# Antibody Fv design review: the mannitol PTS EIIA domain

The target is the EIIA type-2 domain of the Escherichia coli PTS system mannitol-specific EIICBA component.

Target sequence: FKLGAENIFLGRKAATKEEAIRFAGEQLVKGGYVEPEYVQAMLDREKLTPTYLGESIAVPHGTVEAKDRVLKTGVVFCQYPEGVRFGEEEDDIARLVIGIAARNNEHIQVITSLTNALDDESVIERLAHTTSVDEVLELLAGR

Starting Fv, numbered sequentially along each chain: VH: QVQLVQSGAEVKKPGASVKVSCKAFGYKFIKYDIHWVRQAPGQGLEWVGWIDPRKDKTNYAQKFQGRVTMTRDTSISTAYMELSRLRSDDTAVYYCARSIRISFILLIWGQGTMVTVSS VL: DIQMTQSPSSVSASVGDRVTIACRASESILGELNWYQQRPGKAPQLLIYAADDLYSGVPSRFSGSGSGTDFTLTINSLQPEDFATYYCQQSYRYPLTFGGGTKLEIK

This is the structural model for those sequences.
């Protein structure tokens, strides 16, 4: 998958993970990655188990039944500097909410790539506080 | 490359305990969950439980509650499964397997550890 | 606990045949169903996740289908290396549970 500047949204605030998930889903719709029904599928998927990966990162995505609503593979990168609770424990706070739409065989690959790219705490701290879209692109591309 | 390497075969008597190790290579150990799955000779796969090495959080299948303990040592990227009060029907190959936290898909498996319980 | 029932328990088939293996969950697991191949003496390997998504590197002759409680693994044009035991596994909730396995023997 590829992340472009048009899919990066910095300085977001949300009171609940549901607000953050809806925003990510709406940007996936606007970007032509998913049909509108995918937004509810993302909310439904989160009810099964939280999509919080740890280290301030959440990866909301739709239920497996909604895969036919995915038009093309892509992600939206949403930064919440003040954090949003995404897990079952009080310290499960996401500052990076990365919405995922994946077609075909790409689901595990997308999540695994994100997990590996975001394995450095110093990179995560920069991503969580940067005001520069170019810095996000540079850090995730390994530039 | 990503792999899980397990400790060697064990032969135990009924009533003893066994501790199997699973060392992770090629990835950041705390980012993924480790599951334990066993397979009795000629039989199917049976989930024993998992550990989240980041929080040292565990979940065990009811059948093993009170007899199994899963631990880890993050400094050496190693997970452990200890099974106590062994019985002959605990004879099995014990596998460790890695999953991503938000998915219970077992992508990477260790080679297996044969545990034989006989008098 | 969610019980997973696989059928048949074994099948003999020839190279080139089409083989179908069924897996039924005791309650809806939506599409959270994975398939594993286990060759003799080896650890299981993932074939299919999310009911119908082929894992990377898995040949296209493997396919999965199903939703809710009823799932199918299909092997088109069976090859000699497909001699193995196949397991379904639900990833919907704890405890994770597997089907009893289907042993595929090549004639």
């Amino acid at each position: 998958f590829k992340l472009g500047a048009e899919n990066i949204f910095l300085g977001r605030k949300a009171a609940t993970k549901e607000e953050a998930i809806r925003f990510a889903g709406e940007q996936l719709v606007k970007g032509g990655y998913v049909e509108p029904e995918y937004v509810q599928a993302m909310l439904d998927r989160e009810k099964l188990t939280p999509t919080y990966l740890g280290e301030s990162i959440a990866v909301p995505h739709g239920t497996v039944e909604a895969k036919d609503r995915v038009l093309k593979t892509g992600v939206v990168f949403c930064q919440y500097p003040e954090g949003v609770r995404f897990g079952e424990e009080e310290d499960d706070i996401a500052r990076l909410v990365i919405g995922i739409a994946a077609r075909n065989n790409e689901h595990i690959q997308v999540i695994t790539s994100l997990t590996n790219a975001l394995d450095d705490e110093s990179v995560i701290e920069r991503l969580a506080h940067t005001t520069s879209v170019d810095e996000v692109l540079e850090l995730l591309a390994g530039r | 490359q990503v792999q899980l390497v397990q400790s060697g075969a064990e032969v135990k008597k009924p009533g003893a305990s066994v501790k199997v190790s699973c060392k992770a290579f090629g990835y950041k150990f705390i980012k993924y969950d480790i599951h334990w799955v066993r397979q009795a000779p000629g039989q199917g796969l049976e989930w024993v439980g998992w550990i989240d090495p980041r929080k040292d959080k565990t979940n065990y299948a009811q059948k093993f509650q009170g007899r199994v303990t899963m631990t880890r040592d993050t400094s050496i990227s190693t997970a452990y499964m200890e099974l106590s009060r062994l019985r002959s029907d605990d004879t099995a190959v014990y596998y460790c397997a890695r999953s991503i936290r938000i998915s219970f898909i077992l992508l990477i498996w260790g080679q297996g550890t044969m545990v034989t319980v006989s008098s | 606990d969610i019980q997973m029932t696989q059928s048949p328990s074994s099948v003999s088939a020839s190279v080139g045949d089409r083989v179908t293996i069924a897996c039924r969950a005791s309650e809806s697991i939506l599409g959270e169903l994975n398939w594993y191949q286990q060759r003799p003496g080896k650890a299981p390997q993932l074939l299919i996740y999310a009911a119908d998504d082929l894992y990377s590197g898995v040949p296209s002759r493997f396919s999965g289908s199903g939703s809710g409680t009823d799932f199918t693994l299909t092997i088109n044009s069976l090859q000699p290396e497909d001699f193995a035991t196949y397991y379904c596994q639900q990833s919907y909730r704890y405890p994770l549970t597997f089907g009893g396995g289907t042993k595929l023997e090549i004639k």

All structures and binding effects here are inferred by computation, not observed.

## Round 1: threonine in place of heavy-chain Tyr32, isoleucine in place of light-chain Leu30, phenylalanine in place of light-chain Tyr49

Tyr32 contacts target Thr115 and Asn116, Leu30 touches target Glu65, and Tyr49 meets target Asn105 and Ile108. Compared with the starting design, which remains the parent, the variant shows a predicted loss of affinity. Its pose is too uncertain to assign contacts, although losing both hydrogen-bonding hydroxyls may matter.

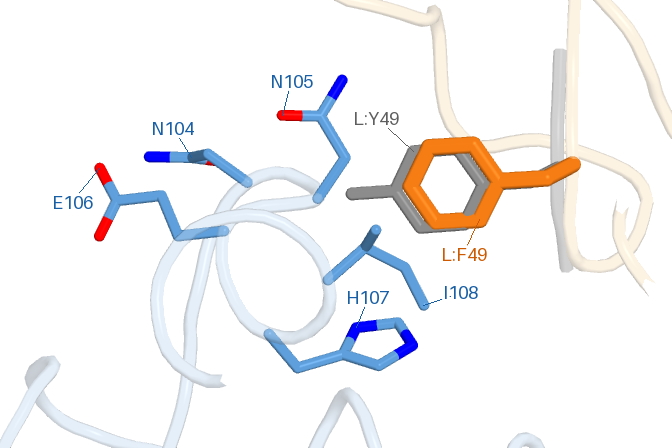
Phenylalanine (orange) in place of light-chain Tyr49 (gray), near target Asn105 and Ile108 (blue). Here and below, any dashes link polar atoms that lie close in one sampled model; the text counts only contacts that most of the models share.

## Round 2: leucine in place of heavy-chain Arg54

Arg54, in CDR-H2, only grazes target Tyr52, Gly54, Glu55 and Asp92. The variant is predicted to bind more tightly and becomes the parent. Leucine merely brushes target Gly54 and Glu55, so the contacts do not explain the gain.

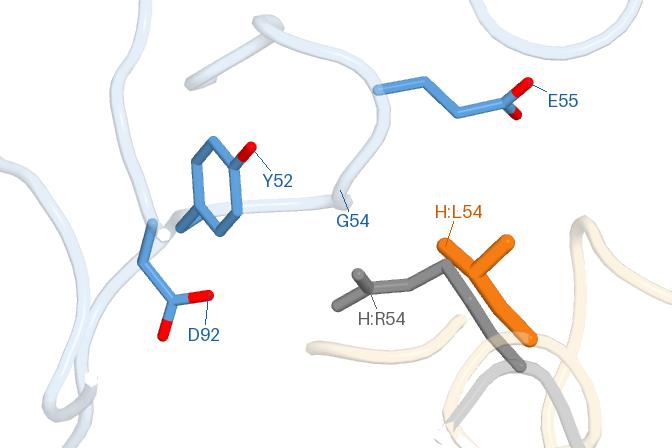
Leucine in place of heavy-chain Arg54, near target Gly54 and Glu55.

## Round 3: phenylalanine in place of heavy-chain Tyr32, valine in place of heavy-chain Ile102, leucine in place of light-chain Tyr92

Tyr32 rests on target Thr115 and Tyr92 on target Leu48, while Ile102, in CDR-H3, sits among target Thr51, Leu53, Val59 and Ile111. Together the edits strengthen predicted binding and are kept. Those contacts persist and phenylalanine adds target Thr112, but no edit earns individual credit.

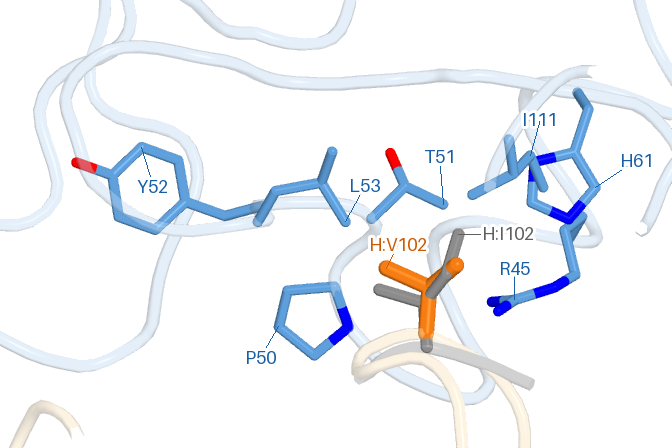
Valine in place of heavy-chain Ile102, near target Thr51, Leu53 and Ile111.

## Round 4: lysine in place of light-chain Gly31

The Gly31 backbone, in CDR-L1, hydrogen-bonds to target Glu65. The edit is expected to hinder binding greatly and is dropped. Lysine touches target Val64, but loses that bond and approaches target Lys67, which probably repels it.

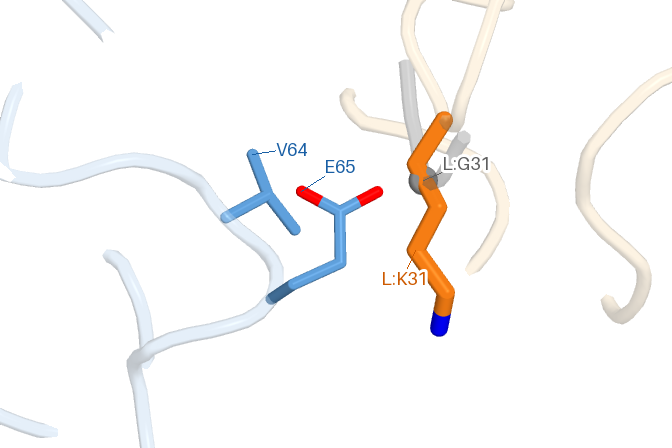
Lysine in place of light-chain Gly31, near target Val64 and Glu65.

## Round 5: arginine in place of heavy-chain Lys28, leucine in place of heavy-chain Ile100, histidine in place of light-chain Leu30

The old residues touch target Asp119, Ile111 and Glu65, respectively. The variant shows a slight gain in computed affinity and becomes the parent. Arginine adds a salt bridge to target Glu55, leucine reaches target Thr112, and histidine hydrogen-bonds to target Glu65. Losses elsewhere, including the light-chain Gly31 backbone bond, may offset these additions.

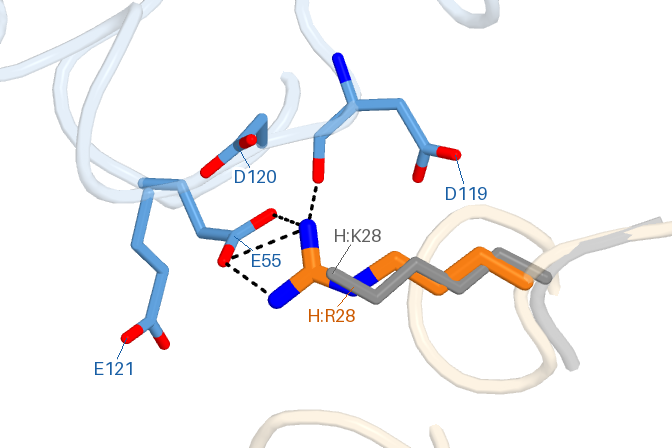
Arginine in place of heavy-chain Lys28, near target Glu55 and Asp119.

## Round 6: arginine in place of light-chain His30

His30 hydrogen-bonds to target Glu65. The variant is modelled to bind about as tightly as the parent, which stays. Arginine forms a salt bridge with that glutamate and touches target Leu48; the cost of ordering a long side chain may cancel the benefit.

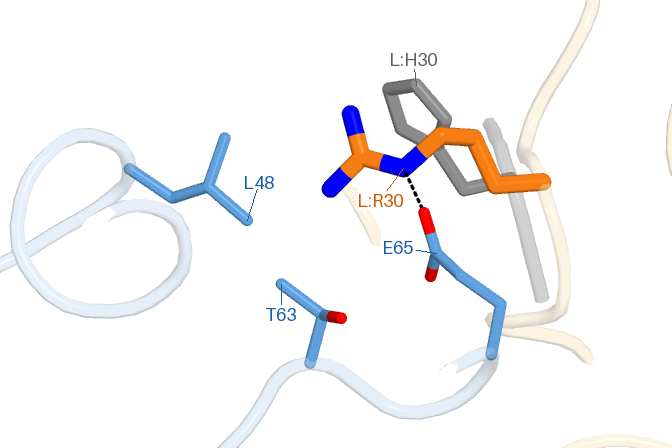
Arginine in place of light-chain His30, near target Leu48 and Glu65.

## Round 7: histidine in place of heavy-chain Arg28, glutamine in place of heavy-chain Arg101, asparagine in place of light-chain Tyr49

Arg28 engages target Glu55 and Asp119, Arg101 bonds to the target Leu53 backbone, and Tyr49 covers target Ile108. The edits sharply weaken predicted binding and are discarded. Histidine bonds to target Asp119 and asparagine to target Asn105, but the Glu55 salt bridge, Leu53 bond and Ile108 contact vanish from these positions. Any of these losses could contribute.

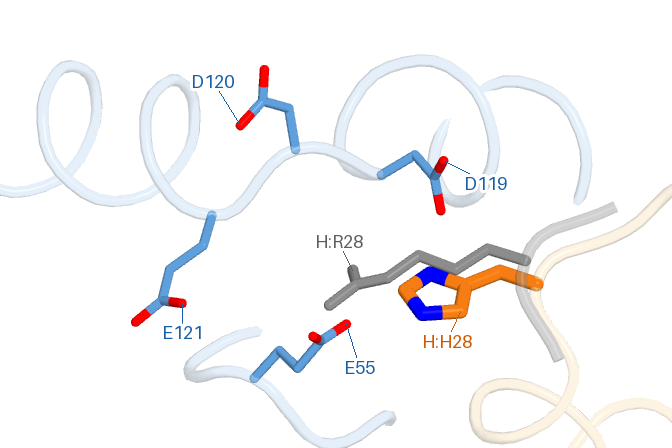
Histidine in place of heavy-chain Arg28, near target Glu55 and Asp119.

## Round 8: glutamine in place of light-chain His30

His30 lies against target Glu65 and bonds to it. The edit helps predicted binding and is carried forward. Glutamine keeps the contact without the bond, so the gain may be indirect: heavy-chain Lys31, heavy-chain Val102 and light-chain Glu32 settle against target Asp119, His61 and Val64, respectively.

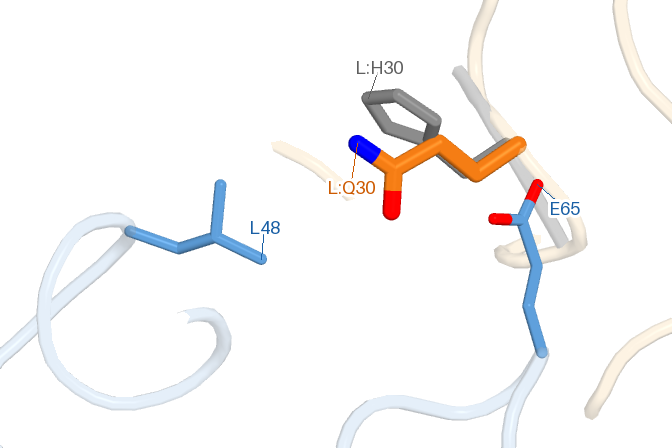
Glutamine in place of light-chain His30, near target Leu48 and Glu65.

## Round 9: lysine in place of heavy-chain Ile30, leucine in place of light-chain Tyr49, asparagine in place of light-chain Tyr55

Ile30 grazes target Glu55, framework Tyr49 engages target Asn105 and Ile108, and Tyr55 has no lasting partner. Computed affinity is essentially unchanged, and the parent stays. Lysine finds no partner, leucine touches only target Asn105, and asparagine brushes it. New bonds elsewhere, including light-chain Ser56 to target Gln109, may compensate.

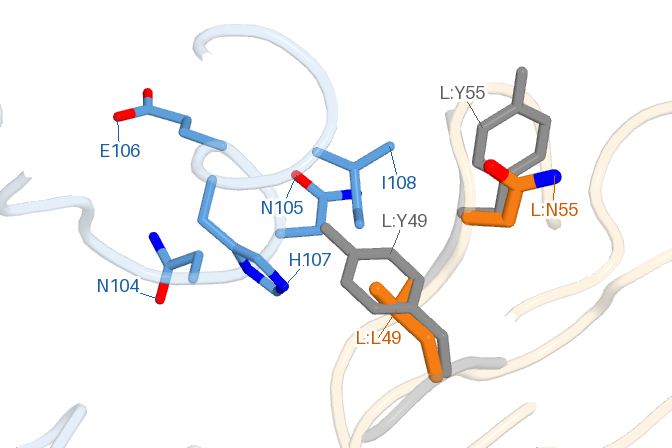
Leucine and asparagine in place of light-chain Tyr49 and Tyr55, near target Asn105 and Ile108.

## Round 10: asparagine in place of heavy-chain Asp52, tyrosine in place of heavy-chain Leu54, tyrosine in place of light-chain Leu92

Asp52 lacks a stable contact, Leu54 lies against target Gly54 and Glu55, and Leu92 meets target Leu48. The variant is predicted to bind about as tightly and is not kept. Asparagine remains unengaged. Heavy-chain Tyr54 bonds to the target Glu55 backbone, perhaps balancing the looser contact of light-chain Tyr92.

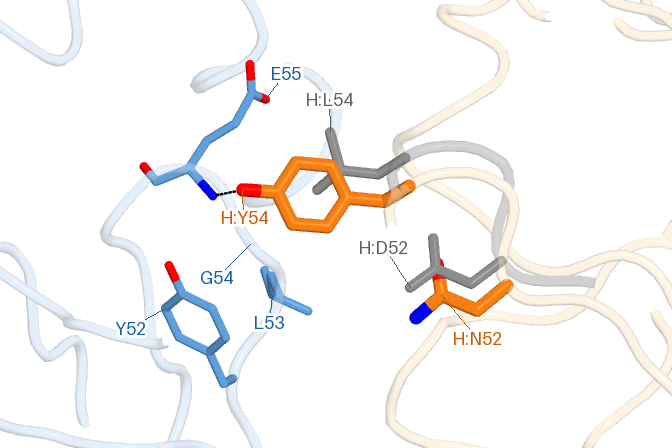
Tyrosine and asparagine in place of heavy-chain Leu54 and Asp52, near target Gly54 and Glu55.

## Round 11: methionine in place of heavy-chain Phe32, histidine in place of light-chain Gln30, phenylalanine in place of light-chain Tyr49

Phe32 touches target Thr115, Gln30 touches target Glu65, and Tyr49 bonds to the target Asn105 backbone. The edits weaken modelled binding and are dropped. Methionine only skims target Thr112 and Thr115, phenylalanine loses the bond, and histidine reverses round 8, so each is suspect.

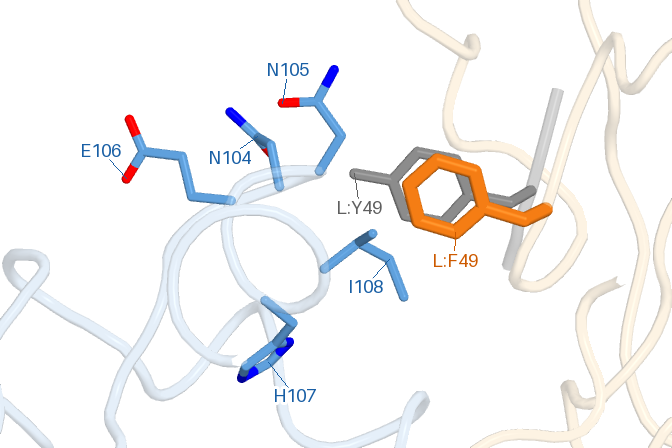
Phenylalanine in place of light-chain Tyr49, near target Asn105 and Ile108.

## Round 12: lysine in place of heavy-chain Arg101

Arg101 leans on target Leu53 and bonds to its backbone. The edit is predicted to be binding-neutral, and the parent stays. Lysine keeps the contact without the bond, suggesting that bond is dispensable.

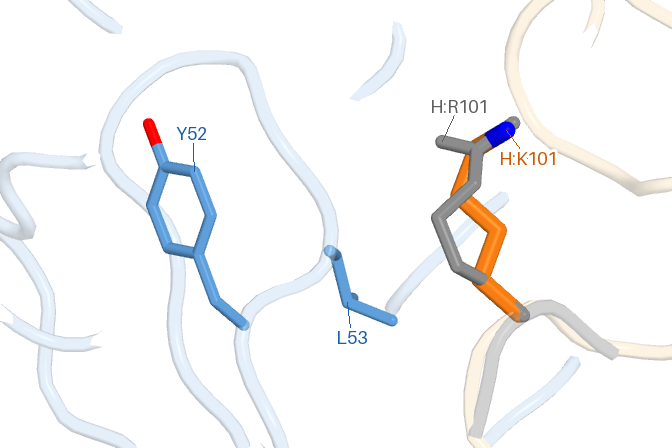
Lysine in place of heavy-chain Arg101, near target Tyr52 and Leu53.

## Round 13: glutamine in place of heavy-chain Lys31, arginine in place of heavy-chain Lys55, tyrosine in place of heavy-chain Val102

Lys31 pairs with target Glu55, and Lys55 with target Glu89, Asp91 and Asp92. Val102 occupies the largely nonpolar patch around target Leu53. The variant shows a large predicted loss of affinity and is discarded. Tyrosine gains contacts with target Arg45 and Thr49, but its loop neighbours lose theirs, suggesting crowding. Lost salt bridges to target Glu55 and Glu89 could matter as much.

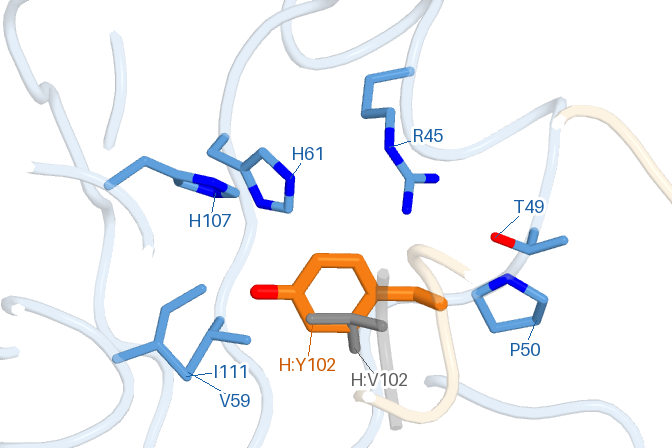
Tyrosine in place of heavy-chain Val102, near target Arg45, Thr49 and His61.

## Round 14: tyrosine in place of heavy-chain Ile30

Ile30, in CDR-H1, just reaches target Glu55. The variant is expected to bind less tightly and is dropped. Tyrosine hydrogen-bonds to that glutamate while the heavy-chain Arg28 salt bridge shifts from it to target Asp119, possibly a poor exchange.

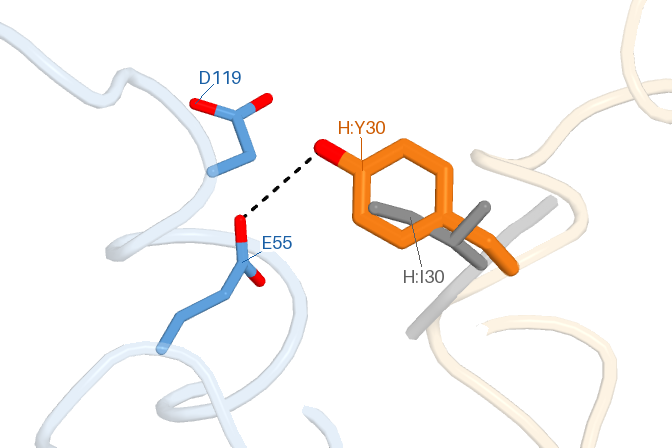
Tyrosine in place of heavy-chain Ile30, near target Glu55 and Asp119.

## Round 15: lysine in place of light-chain Asp52

Asp52, in CDR-L2, forms a salt bridge with target Lys67. The edit weakens predicted binding and is not kept. Two lysines now sit together, probably turning attraction into repulsion.

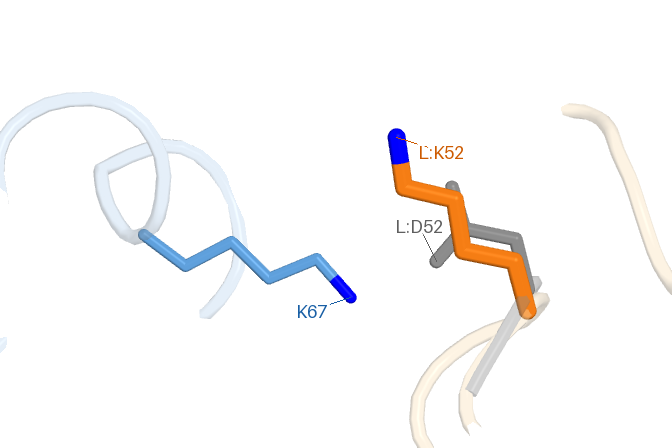
Lysine in place of light-chain Asp52, near target Lys67.

## Round 16: tyrosine in place of heavy-chain Ile30, arginine in place of heavy-chain Lys55, leucine in place of light-chain Glu32

Ile30 grazes target Glu55, Lys55 pairs with target Glu89, Asp91 and Asp92, and Glu32 touches target Val64. The combination hinders computed binding and is dropped. Tyrosine contacts target Glu55 and Asp119, arginine retains only target Asp92, and leucine makes glancing contacts. Tyrosine is unfavorable alone, so the other edits' effects remain unclear.

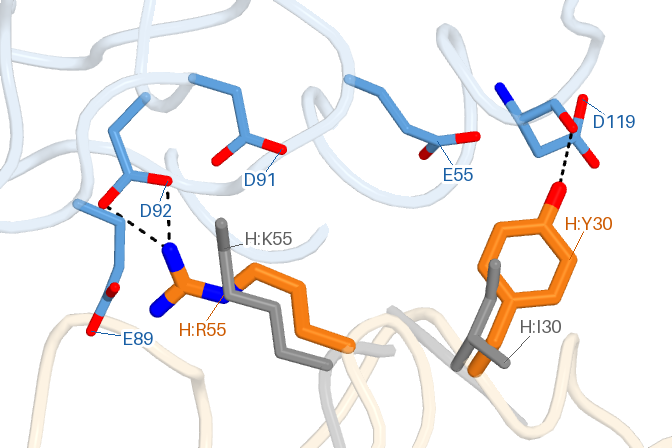
Arginine and tyrosine in place of heavy-chain Lys55 and Ile30, near target Glu55, Asp92 and Asp119.

## Round 17: lysine in place of heavy-chain Arg28, glutamine in place of heavy-chain Phe32, glycine in place of light-chain Tyr49

Arg28 engages target Glu55 and Asp119, Phe32 covers target Thr115, and Tyr49 covers target Asn105 and Ile108. Predicted affinity falls steeply, and the parent stays. Lysine pairs with target Glu121 instead of Glu55, while glutamine and glycine scarcely reach the target. Removing both rings plausibly costs packing against its helices.

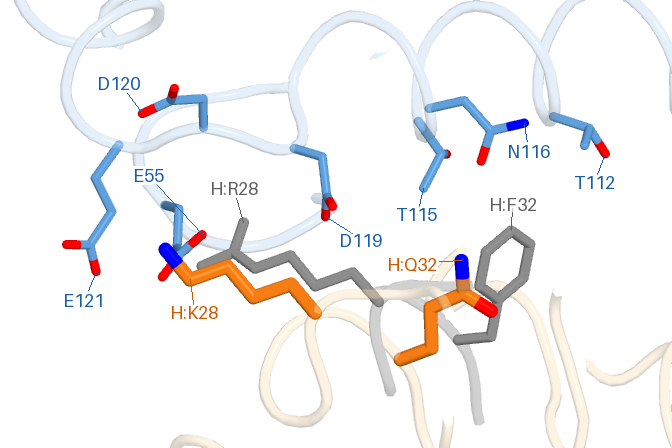
Lysine and glutamine in place of heavy-chain Arg28 and Phe32, near target Thr115, Asp119 and Glu121.

## Round 18: lysine in place of heavy-chain Arg101, aspartate in place of heavy-chain Ser103, threonine in place of light-chain Ala51

Arg101 contacts target Leu53, while Ser103 and Ala51 have no lasting partners. The variant is predicted to bind more tightly and becomes the parent. Aspartate forms a salt bridge with target Arg45 and hydrogen-bonds to target His61 and His107. Lysine is neutral alone and threonine stays unengaged, so this polar network is a plausible explanation, though untested separately.

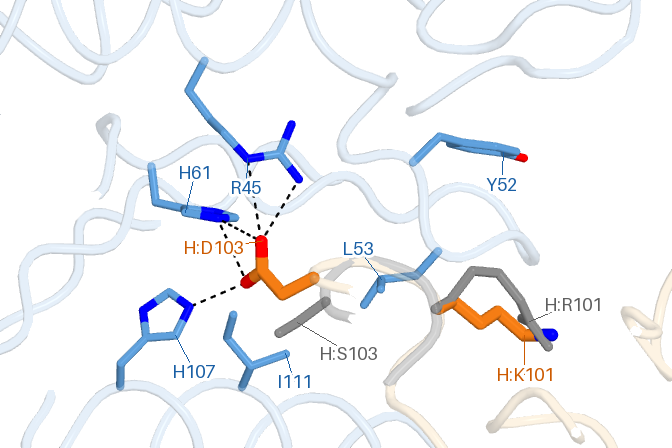
Aspartate and lysine in place of heavy-chain Ser103 and Arg101, near target Arg45, Leu53, His61 and His107.

## Round 19: isoleucine in place of heavy-chain Asp103, asparagine in place of heavy-chain Phe104, serine in place of light-chain Asp52

Asp103 holds that network, Phe104 touches target Thr49, and Asp52 pairs with target Lys67. The edits slightly weaken predicted binding and are dropped. Both salt bridges disappear and asparagine finds no partner. Isoleucine nestles against target His107 and Ile111, and serine hydrogen-bonds to target Lys67, perhaps softening the loss.

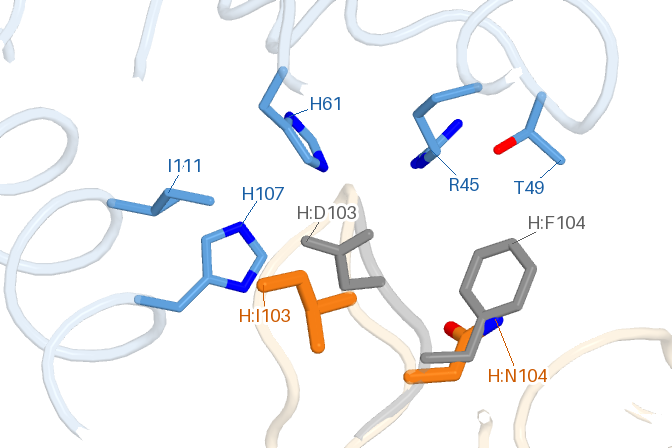
Isoleucine and asparagine in place of heavy-chain Asp103 and Phe104, near target Thr49, His107 and Ile111.

## The retained edits

The round 18 design is best overall, with a confidently modelled interface and far better predicted binding than the start. It carries heavy-chain Arg28, Phe32, Leu54, Leu100, Lys101, Val102 and Asp103, with light-chain Gln30, Thr51 and Leu92.

Final Fv: VH: QVQLVQSGAEVKKPGASVKVSCKAFGYRFIKFDIHWVRQAPGQGLEWVGWIDPLKDKTNYAQKFQGRVTMTRDTSISTAYMELSRLRSDDTAVYYCARSLKVDFILLIWGQGTMVTVSS VL: DIQMTQSPSSVSASVGDRVTIACRASESIQGELNWYQQRPGKAPQLLIYATDDLYSGVPSRFSGSGSGTDFTLTINSLQPEDFATYYCQQSLRYPLTFGGGTKLEIK

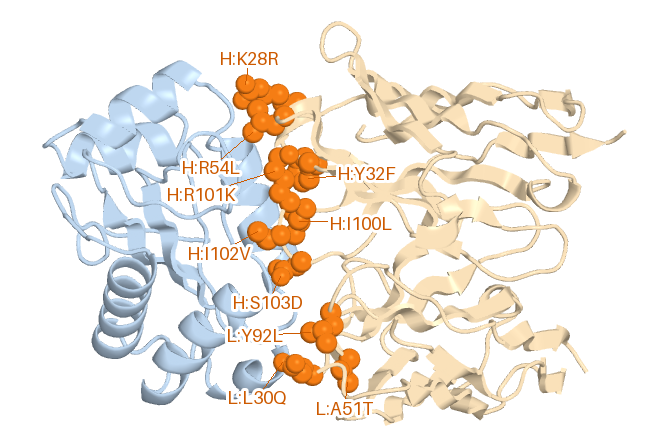
The final complex, with the target pale blue, the binder pale orange and changed side chains as orange spheres.

## What this target wants

The predictions favor a largely nonpolar CDR-H3, with heavy-chain Leu100, Val102, Ile105 and Leu107 covering target Leu53, Ile108 and Ile111. Beside them, heavy-chain Asp103 suits target Arg45, His61 and His107.

They also favor matched charges: basic heavy-chain residues 28 and 31 near target Glu55 and Asp119, heavy-chain lysines 55 and 57 along the target's acidic Glu88–Asp92 loop, and light-chain aspartates 52 and 53 beside target Lys67. Single edits support heavy-chain Leu54 and light-chain Gln30. Rings at heavy-chain 32 and light-chain 49 look useful, though the evidence comes from combinations, and one with light-chain Leu49 is tolerated.

The predictions argue against lysine at light-chain 31 or 52, tyrosine at heavy-chain 30 and, less certainly, a large ring at heavy-chain 102. An added hydrogen bond or salt bridge does not reliably improve predicted binding, so weigh it against what neighbouring residues lose.